The target is an HU family DNA-binding protein from the Cyanobacteriota/Melainabacteria group.

Target sequence: MNRAELISEIAELTGQPKTIVSETISTFLHTITGAISKGEKVTLVGFGTFERRNRQARTGRNPRTLAPLRIPSSRVPAFRAGQELKDIVNGSMRQKAFASQTKSSSKPAVKSAKKTSKASKGRKR

Starting binder sequence: SRMERRLRGMSAEESMRVLFEAMRRASSRRREMLALFAMMYNFIANNHKDPEVRRRARRRYRRVLRQLG

Predicted complex (target, then binder):
């Protein structure tokens, strides 16, 4: 799903004009970018934290001459998913309510699927 | 609306927790997306540098909360 498809889906579902949806997404991202570029962290409760991380200066090798090469420090953006988001993606936390409309009989049935919990080798609980 | 009453008096952070729960527990994709956008508007209204952008976000926040019910 690309940005245009996402905008169209949200506009249809919410009854908002595509221009407003697009503007909202851009403004949201711009606000996050501005905050983390100043070294602030942006924590969205239940979702995760956007932050800036430092990469240390180090010495490498010129691949052509093998002479020592200074690699300067840099600042990089990073996202650290919150535990709730991780659990939802892995399928170990509550299924979406609209997928389990027969609530009393299907409480365990919707995405208690083991497949999503197995596929995420690099993900921790 | 009911959501507006529930959020009345809450901080931006407390509101974010309630809205995230509403998104997670949404009974439809429509409600899921409305809750997501309420979260985005709540964030913009409290963090954007431009006062006009913040004011516009607050207006849209209230509108989305009414739709969310």
């Amino acid at each position: 799903m690309n940005r245009a498809e996402l905008i169209s889906e949200i506009a249809e579902l919410t009854g908002q004009p595509k221009t407003i949806v697009s503007e909202t997404i851009s403004t949201f991202l711009h606000t996050i970018t501005g905050a983390i570029s100043k070294g602030e962290k942006v924590t969205l409760v239940g979702f995760g934290t956007f932050e800036r991380r430092n990469r240390q200066a180090r010495t490498g090798r010129n691949p052509r001459t093998l002479a020592p090469l200074r690699i300067p420090s840099s600042r990089v953006p990073a996202f650290r998913a919150g535990q709730e988001l991780k659990d939802i993606v892995n399928g170990s936390m509550r299924q979406k309510a609209f997928a389990s409309q027969t609530k009393s009989s299907s409480k365990p049935a919707v995405k208690s699927a083991k497949k999503t919990s197995k596929a995420s080798k690099g993900r921790k609980r | 609306s009911r959501m507006e009453r529930r959020l009345r008096g809450m901080s931006a952070e407390e509101s974010m927790r309630v809205l995230f729960e509403a998104m997670r527990r949404a009974s439809s994709r429509r409600r899921e997306m409305l809750a997501l956008f309420a979260m985005m508007y709540n964030f913009i209204a409290n963090n954007h540098k431009d006062p006009e952008v913040r004011r516009r976000a607050r207006r849209r926040y209230r509108r989305v909360l009414r739709q969310l019910g």

Every structure here is a prediction, and every verdict on binding is computed from those structures rather than measured.

Q: In the first trial, does M23Y strengthen how the binder holds onto the target?

A: No, predicted binding gets much weaker. M23, in the binder's second helix, has no lasting contact with the target, and tyrosine only grazes target Q95 and F98. Binder E32 gains contact with target F98, but binder R24 and F43 lose target I88 and L44, so the bulky ring may disturb packing elsewhere. The starting design remains the parent sequence, the best so far and the base for further mutations.

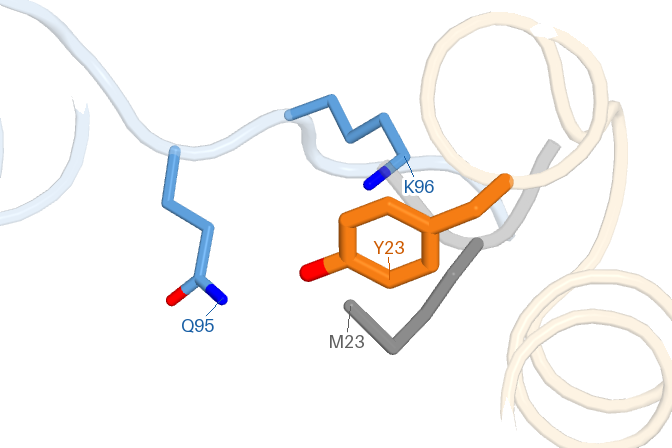
M23Y near target Q95 and K96, with the old side chain gray, the new one orange and target residues blue. Here and below, any dashes link polar atoms that lie close in one sampled model; the text counts only contacts that most of the models share.

Q: Is the interaction with the target likely to be reinforced by E32A?

A: No, it is likely left about as is. The glutamate, in the binder's third helix, holds nothing on the target, and alanine merely brushes target A97. Although binder R24 loses target I88, the charge seems dispensable. The mutation is not kept.

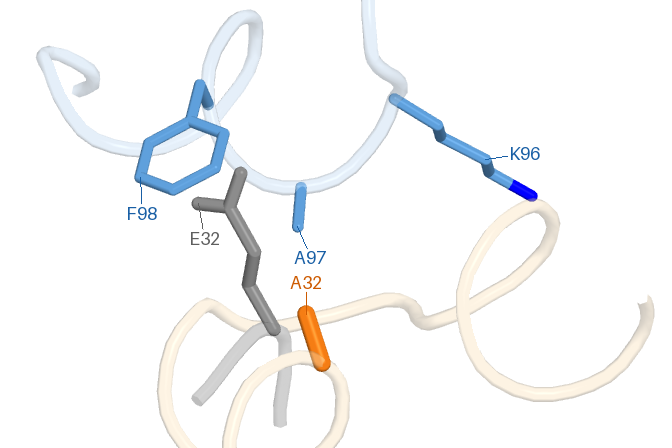
E32A beside target K96, A97 and F98.

Q: What is the net effect on binding when the parent sequence is altered to give the E13A variant?

A: A predicted net loss. E13, in the binder's second helix, lightly touches target V45, which alanine does not reach. So faint a contact hardly explains the result.

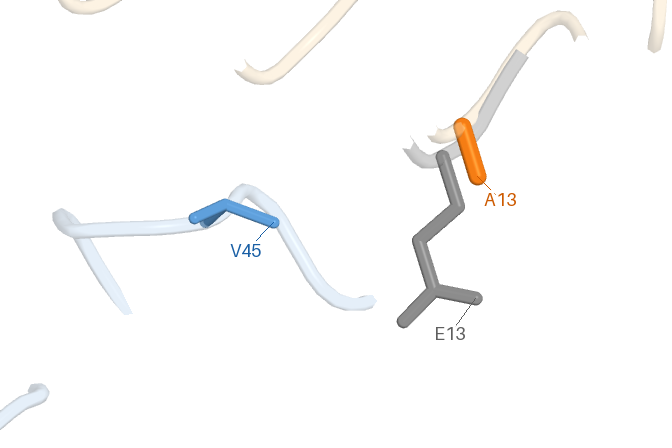
E13A near target V45.

Q: In terms of binding, is F20W+R30H+Y41F+N47Q an improvement or a regression over the parent sequence?

A: A predicted regression. In the binder's second helix, W20 keeps the phenylalanine's contacts with target G46, F47 and E84, adding V45 and a hydrogen bond to E84. In the third helix, H30 bonds to the backbone of target L13 and meets T14, while Q47, like the asparagine, only skims target T31. However, binder F41 cannot make the tyrosine's hydrogen bonds to target Q16 and T24, and binder Q67 loses its bond to the target T14 backbone. These losses may outweigh the gains, but no single mutation can be blamed.

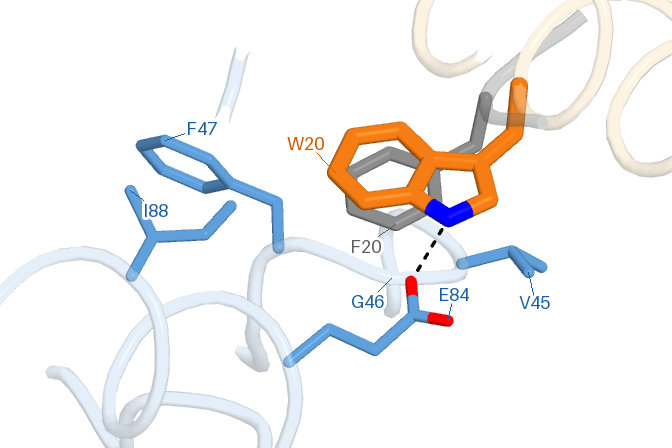
F20W among target V45, G46, F47, E84 and I88.

Q: Would R56N be a step backward for this binder?

A: Yes, predicted binding worsens sharply. R56, in the binder's fourth helix, forms a salt bridge with target E23 that the shorter, neutral asparagine cannot replace. The binder shifts: its H48 meets target T31, but its R24, M33 and F43 lose target I88, I10 and L44, respectively. The charge pair probably helps hold the binder in position.

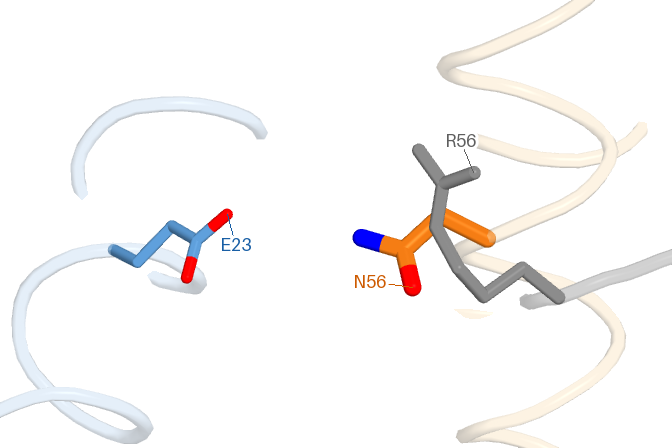
R56N opposite target E23.

Q: Does L34F strengthen the binder's hold on the target?

A: No, predicted binding stays roughly where it was. Either side chain rests against target T14 from the binder's third helix. Elsewhere the binder gains contacts with target T31, K96 and F98 and loses some with I20, L44 and I88, changes that may cancel. The parent sequence keeps leucine.

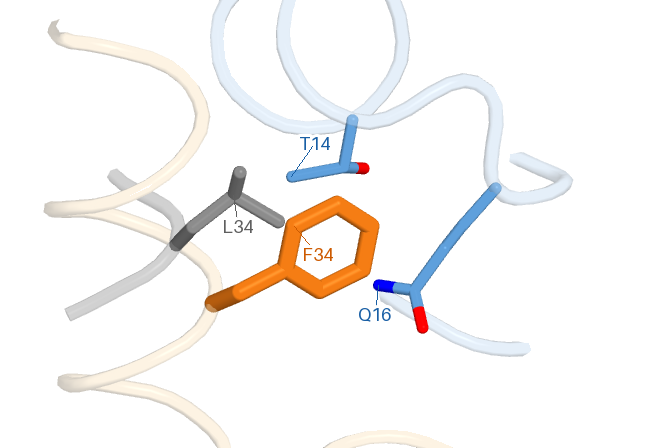
L34F beside target T14 and Q16.

Q: Is the interaction likely to be reinforced by Y41F alone?

A: No, it is likely undermined. The ring in the binder's third helix still lies against target T24, but removing its hydroxyl removes the hydrogen bonds to target Q16 and T24. Binder F37 and Q67 pick up contacts with Q16, apparently without compensating. This suggests that the hydroxyl matters, and that its loss contributes to the earlier combined regression.

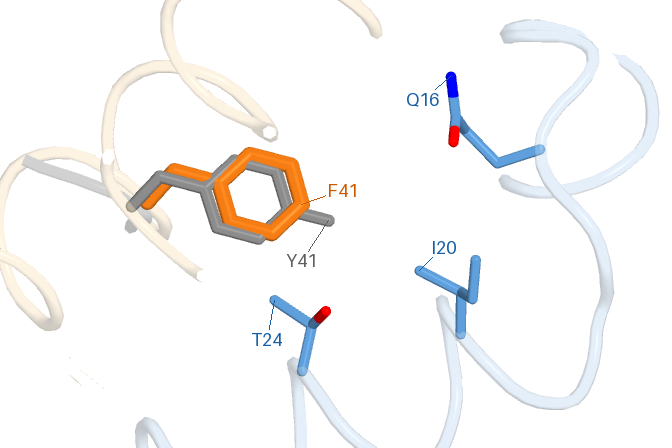
Y41F near target Q16, I20 and T24.

Q: What is the net effect on binding of M33Q?

A: A large predicted loss. M33, in the binder's third helix, sits against target I10, whereas the glutamine variant cannot be placed reliably on the target. Glutamine is similar in length but polar, so this hydrophobic patch probably needs a nonpolar partner.

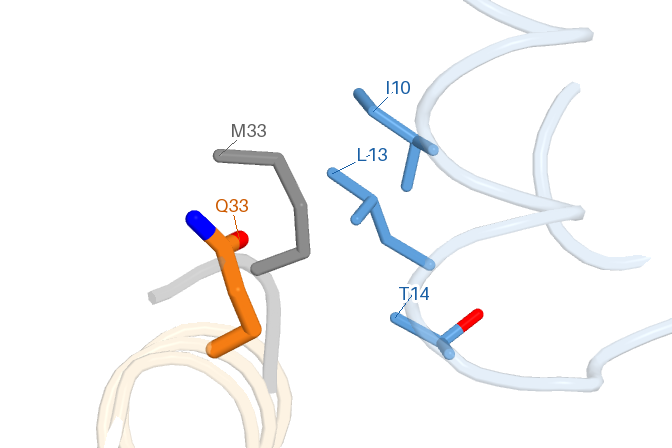
M33Q by target I10, L13 and T14.

Q: Is R30L an improvement or a regression over the parent sequence?

A: A severe predicted regression, with no dependable binding arrangement. R30, early in the binder's third helix, makes only glancing contact with target L13. Leucine might seem a natural partner for another leucine, and the contacts do not explain why it fares so poorly.

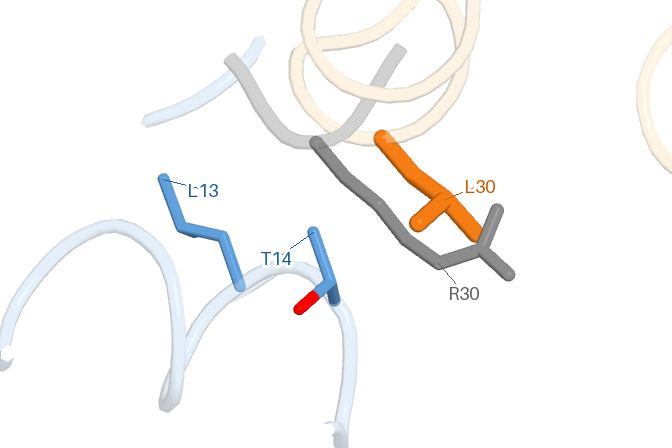
R30L near target L13 and T14.

Q: Would R24E+A26W+F37G+F43L be a step backward?

A: Yes, predicted binding worsens greatly, and the binder's placement becomes uncertain. In the parent sequence, R24 contacts target I88, while the loop residue A26 has no regular partner. In the binder's third helix, F37 covers target I10, V21, T24 and I25, and F43 nestles among target F28, T31, I32, V42 and L44. Removing one ring and shrinking the other plausibly strips away hydrophobic contact, though the charge reversal and bulky loop residue could also be responsible.

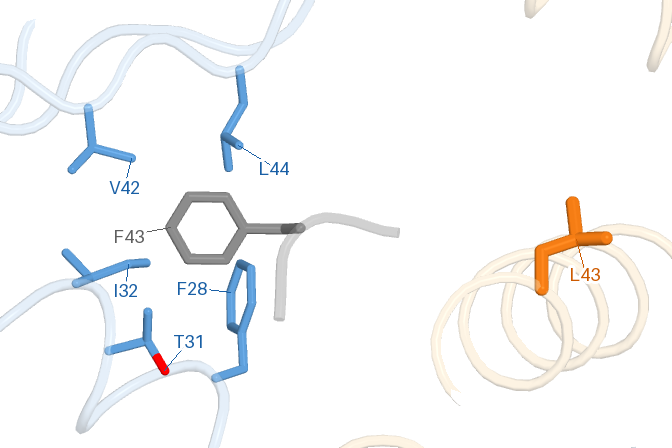
F43L among target F28, T31, I32, V42 and L44, with the variant laid onto the earlier design's pose.

Q: Does E32A+F37L+Y61A+R63E strengthen the binder's hold?

A: Yes, it strengthens predicted binding and becomes the parent sequence. The binder settles into a shifted position. Its A32 now meets target F98, and its L37 keeps target I10 while trading V21, T24 and I25 for T14. Binder R30 closes against target L13, although binder F43 loses target L44 and Q67 loses its bond to the target T14 backbone. Positions 61 and 63, in the binder's fourth helix, engage the target neither before nor after. Smaller side chains at 32 and 37 may allow a better fit, but E32A alone makes little difference, so the credit belongs to the combination.

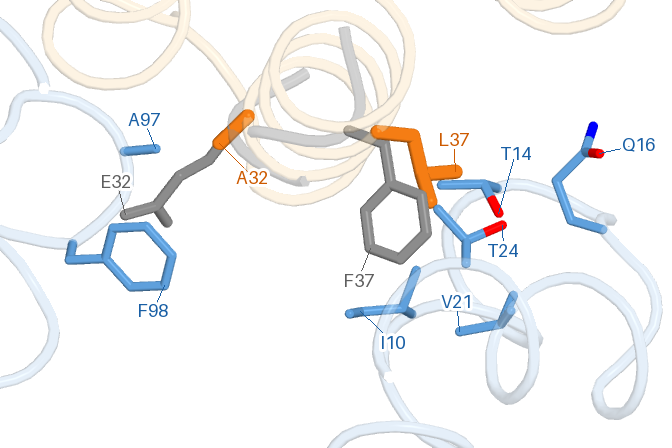
F37L and E32A with target I10, T14, V21, T24 and F98.

Q: Is the interaction likely to be reinforced by A32G?

A: No, it is likely undermined. Glycine lacks the methyl group that binder A32 sets against target F98, and that contact disappears. Glycine also tends to destabilize helices, so a looser third helix may add to the cost.

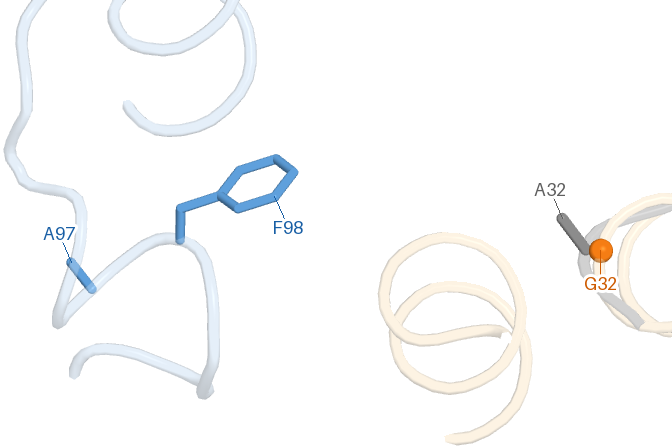
A32G beside target A97 and F98.

Q: What is the net effect on binding of A26Y?

A: A large predicted loss. In the current parent sequence, A26, in the loop between the second and third helices, forms a backbone-to-backbone hydrogen bond with target A97. With tyrosine, that bond goes and the binder shifts, bringing its H48 against target T31. The ring finds no lasting partner, and its bulk may keep the two backbones apart.

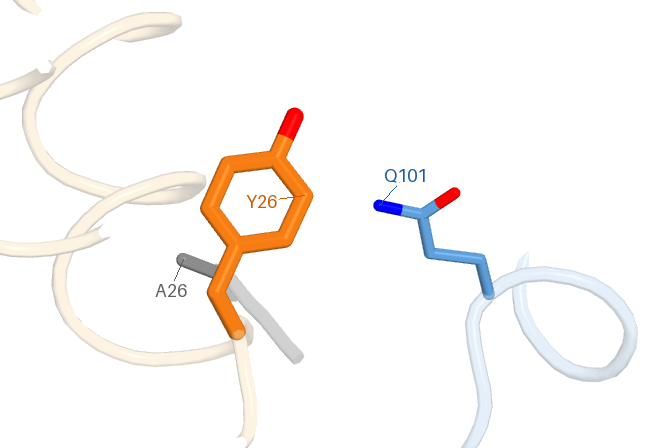
A26Y near target Q101.

Q: Is M39Y an improvement or a regression over the parent sequence?

A: A predicted improvement, and the variant becomes the parent sequence. M39, in the binder's third helix, makes no consistent target contact. Tyrosine lies against target F47 and hydrogen-bonds to the backbone of target V45, probably suiting a site that offers both an aromatic surface and a polar backbone group. Binder M16 and M23 also gain contact with target V45 and F47, respectively, and binder R24 bonds to the target R94 backbone. The gain comes despite binder R29 losing its salt bridge to target E9.

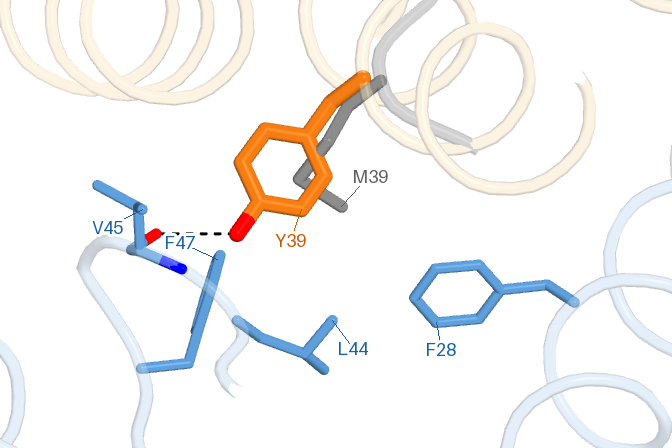
M39Y among target F28, L44, V45 and F47.

Q: Would L34F be a step backward in this parent sequence?

A: No, in the predictions it is more like standing still. Phenylalanine again takes over leucine's contact with target T14, while binder R30 loses target L13. The position seems to tolerate either hydrophobic side chain, and leucine stays.

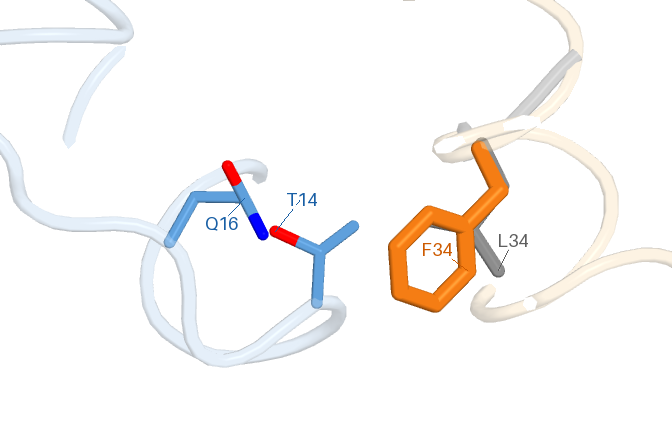
L34F next to target T14 and Q16.

Q: Does R17M+F20Y+S27L+I44F strengthen the binder's hold?

A: No, predicted binding gets weaker, and the binder docks differently. Binder position 17 leaves target V45 for N2, R3 and L6, and position 20 leaves target G46, F47 and E84 for M1 and L6. In the binder's loop, L27 meets target I88, whereas serine only brushes A97. Binder F44 keeps the isoleucine's partners, target T27 and F28. The second helix's new contacts seem a poor exchange, but which mutation drives the move is unclear.

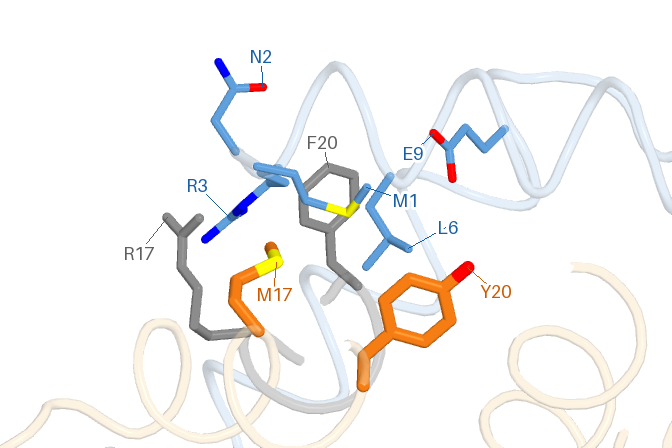
F20Y and R17M near target M1, N2, R3 and L6, with the old binder laid onto the new pose.

Q: Is the interaction likely to be reinforced by S27K+F43Q+H48T+R60A?

A: No, it is likely badly undermined, and no trustworthy arrangement emerges. In the parent sequence, the loop residues S27 and H48 only skim the target, at A97 and at T27 and T31, respectively. Binder F43 occupies the largely hydrophobic pocket around target F28, and binder R60 lies along target I20 and forms a salt bridge with E23. A polar residue in that pocket and the removal of a charge pair are both plausible causes, though neither is tested alone.

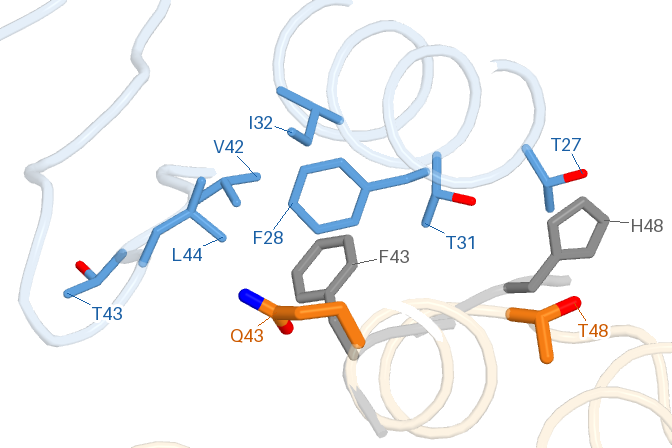
F43Q and H48T near target T27, F28, T31, I32, V42 and L44, with the variant laid onto the earlier design's pose.

Q: What is the net effect on binding of R17H+M23F+R24L+V53T?

A: A predicted net loss. Binder H17 keeps target V45, and T53, like valine, just grazes target T27. Binder F23 gives up the methionine's contact with target F47 and only brushes Q95. Binder L24 keeps target Q95 and gains E84 and I88, but loses M93 and the hydrogen bonds to the R94 and K96 backbones. Binder Y39 gains target F28 but loses its bond to V45, binder M16 and F20 lose target V45 and E84, and binder E21 approaches the like-charged target E84. Lost hydrogen bonds and repulsion could both contribute, but the mutations cannot be separated.

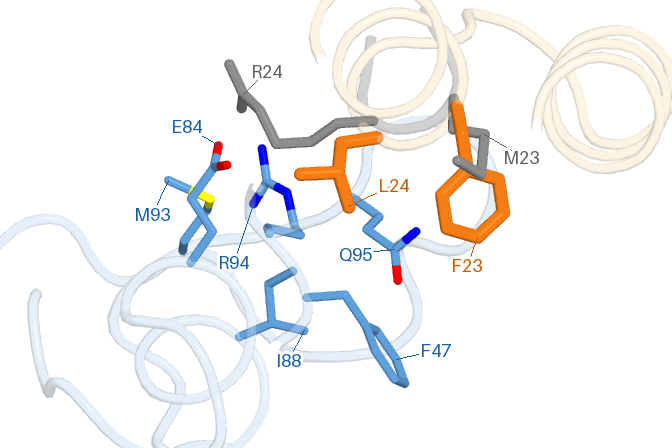
R24L and M23F near target F47, E84, I88, M93, R94 and Q95.

The best design overall carries E32A+F37L+M39Y+Y61A+R63E. It is predicted to bind far better than the starting design, and its interface is modelled with confidence.

Final binder sequence: SRMERRLRGMSAEESMRVLFEAMRRASSRRRAMLALLAYMYNFIANNHKDPEVRRRARRRAREVLRQLG

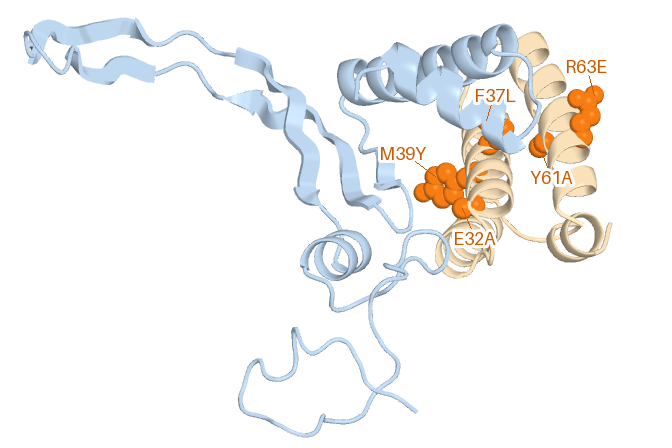
The whole final complex, with the target pale blue, the binder pale orange and side chains that differ from the start as orange spheres.

The predictions favor a binder whose third helix presents nonpolar side chains to the target. Binder M33, L34 and L37 cover the helical patch of target I10, L13 and T14, while M40, F43 and I44 surround target F28. The same helix benefits from tyrosines that both pack and hydrogen-bond: Y39 at target F47 and V45, and Y41 at target T24.

Around this core, the models favor a positive charge at binder position 56, facing target E23 alongside R60. The best design also sets F20 and M23 against target F47, and holds the target's M93 to F98 loop with R24 and the small residues A26 and A32.

The predictions argue against glutamine at binder position 33, leucine at 30, glycine at 32, alanine at 13, tyrosine at 23 or 26, and removing the Y41 hydroxyl or the R56 charge. The case for keeping F20, R24, F43 and R60 is less direct, resting on their contacts and on combined mutations.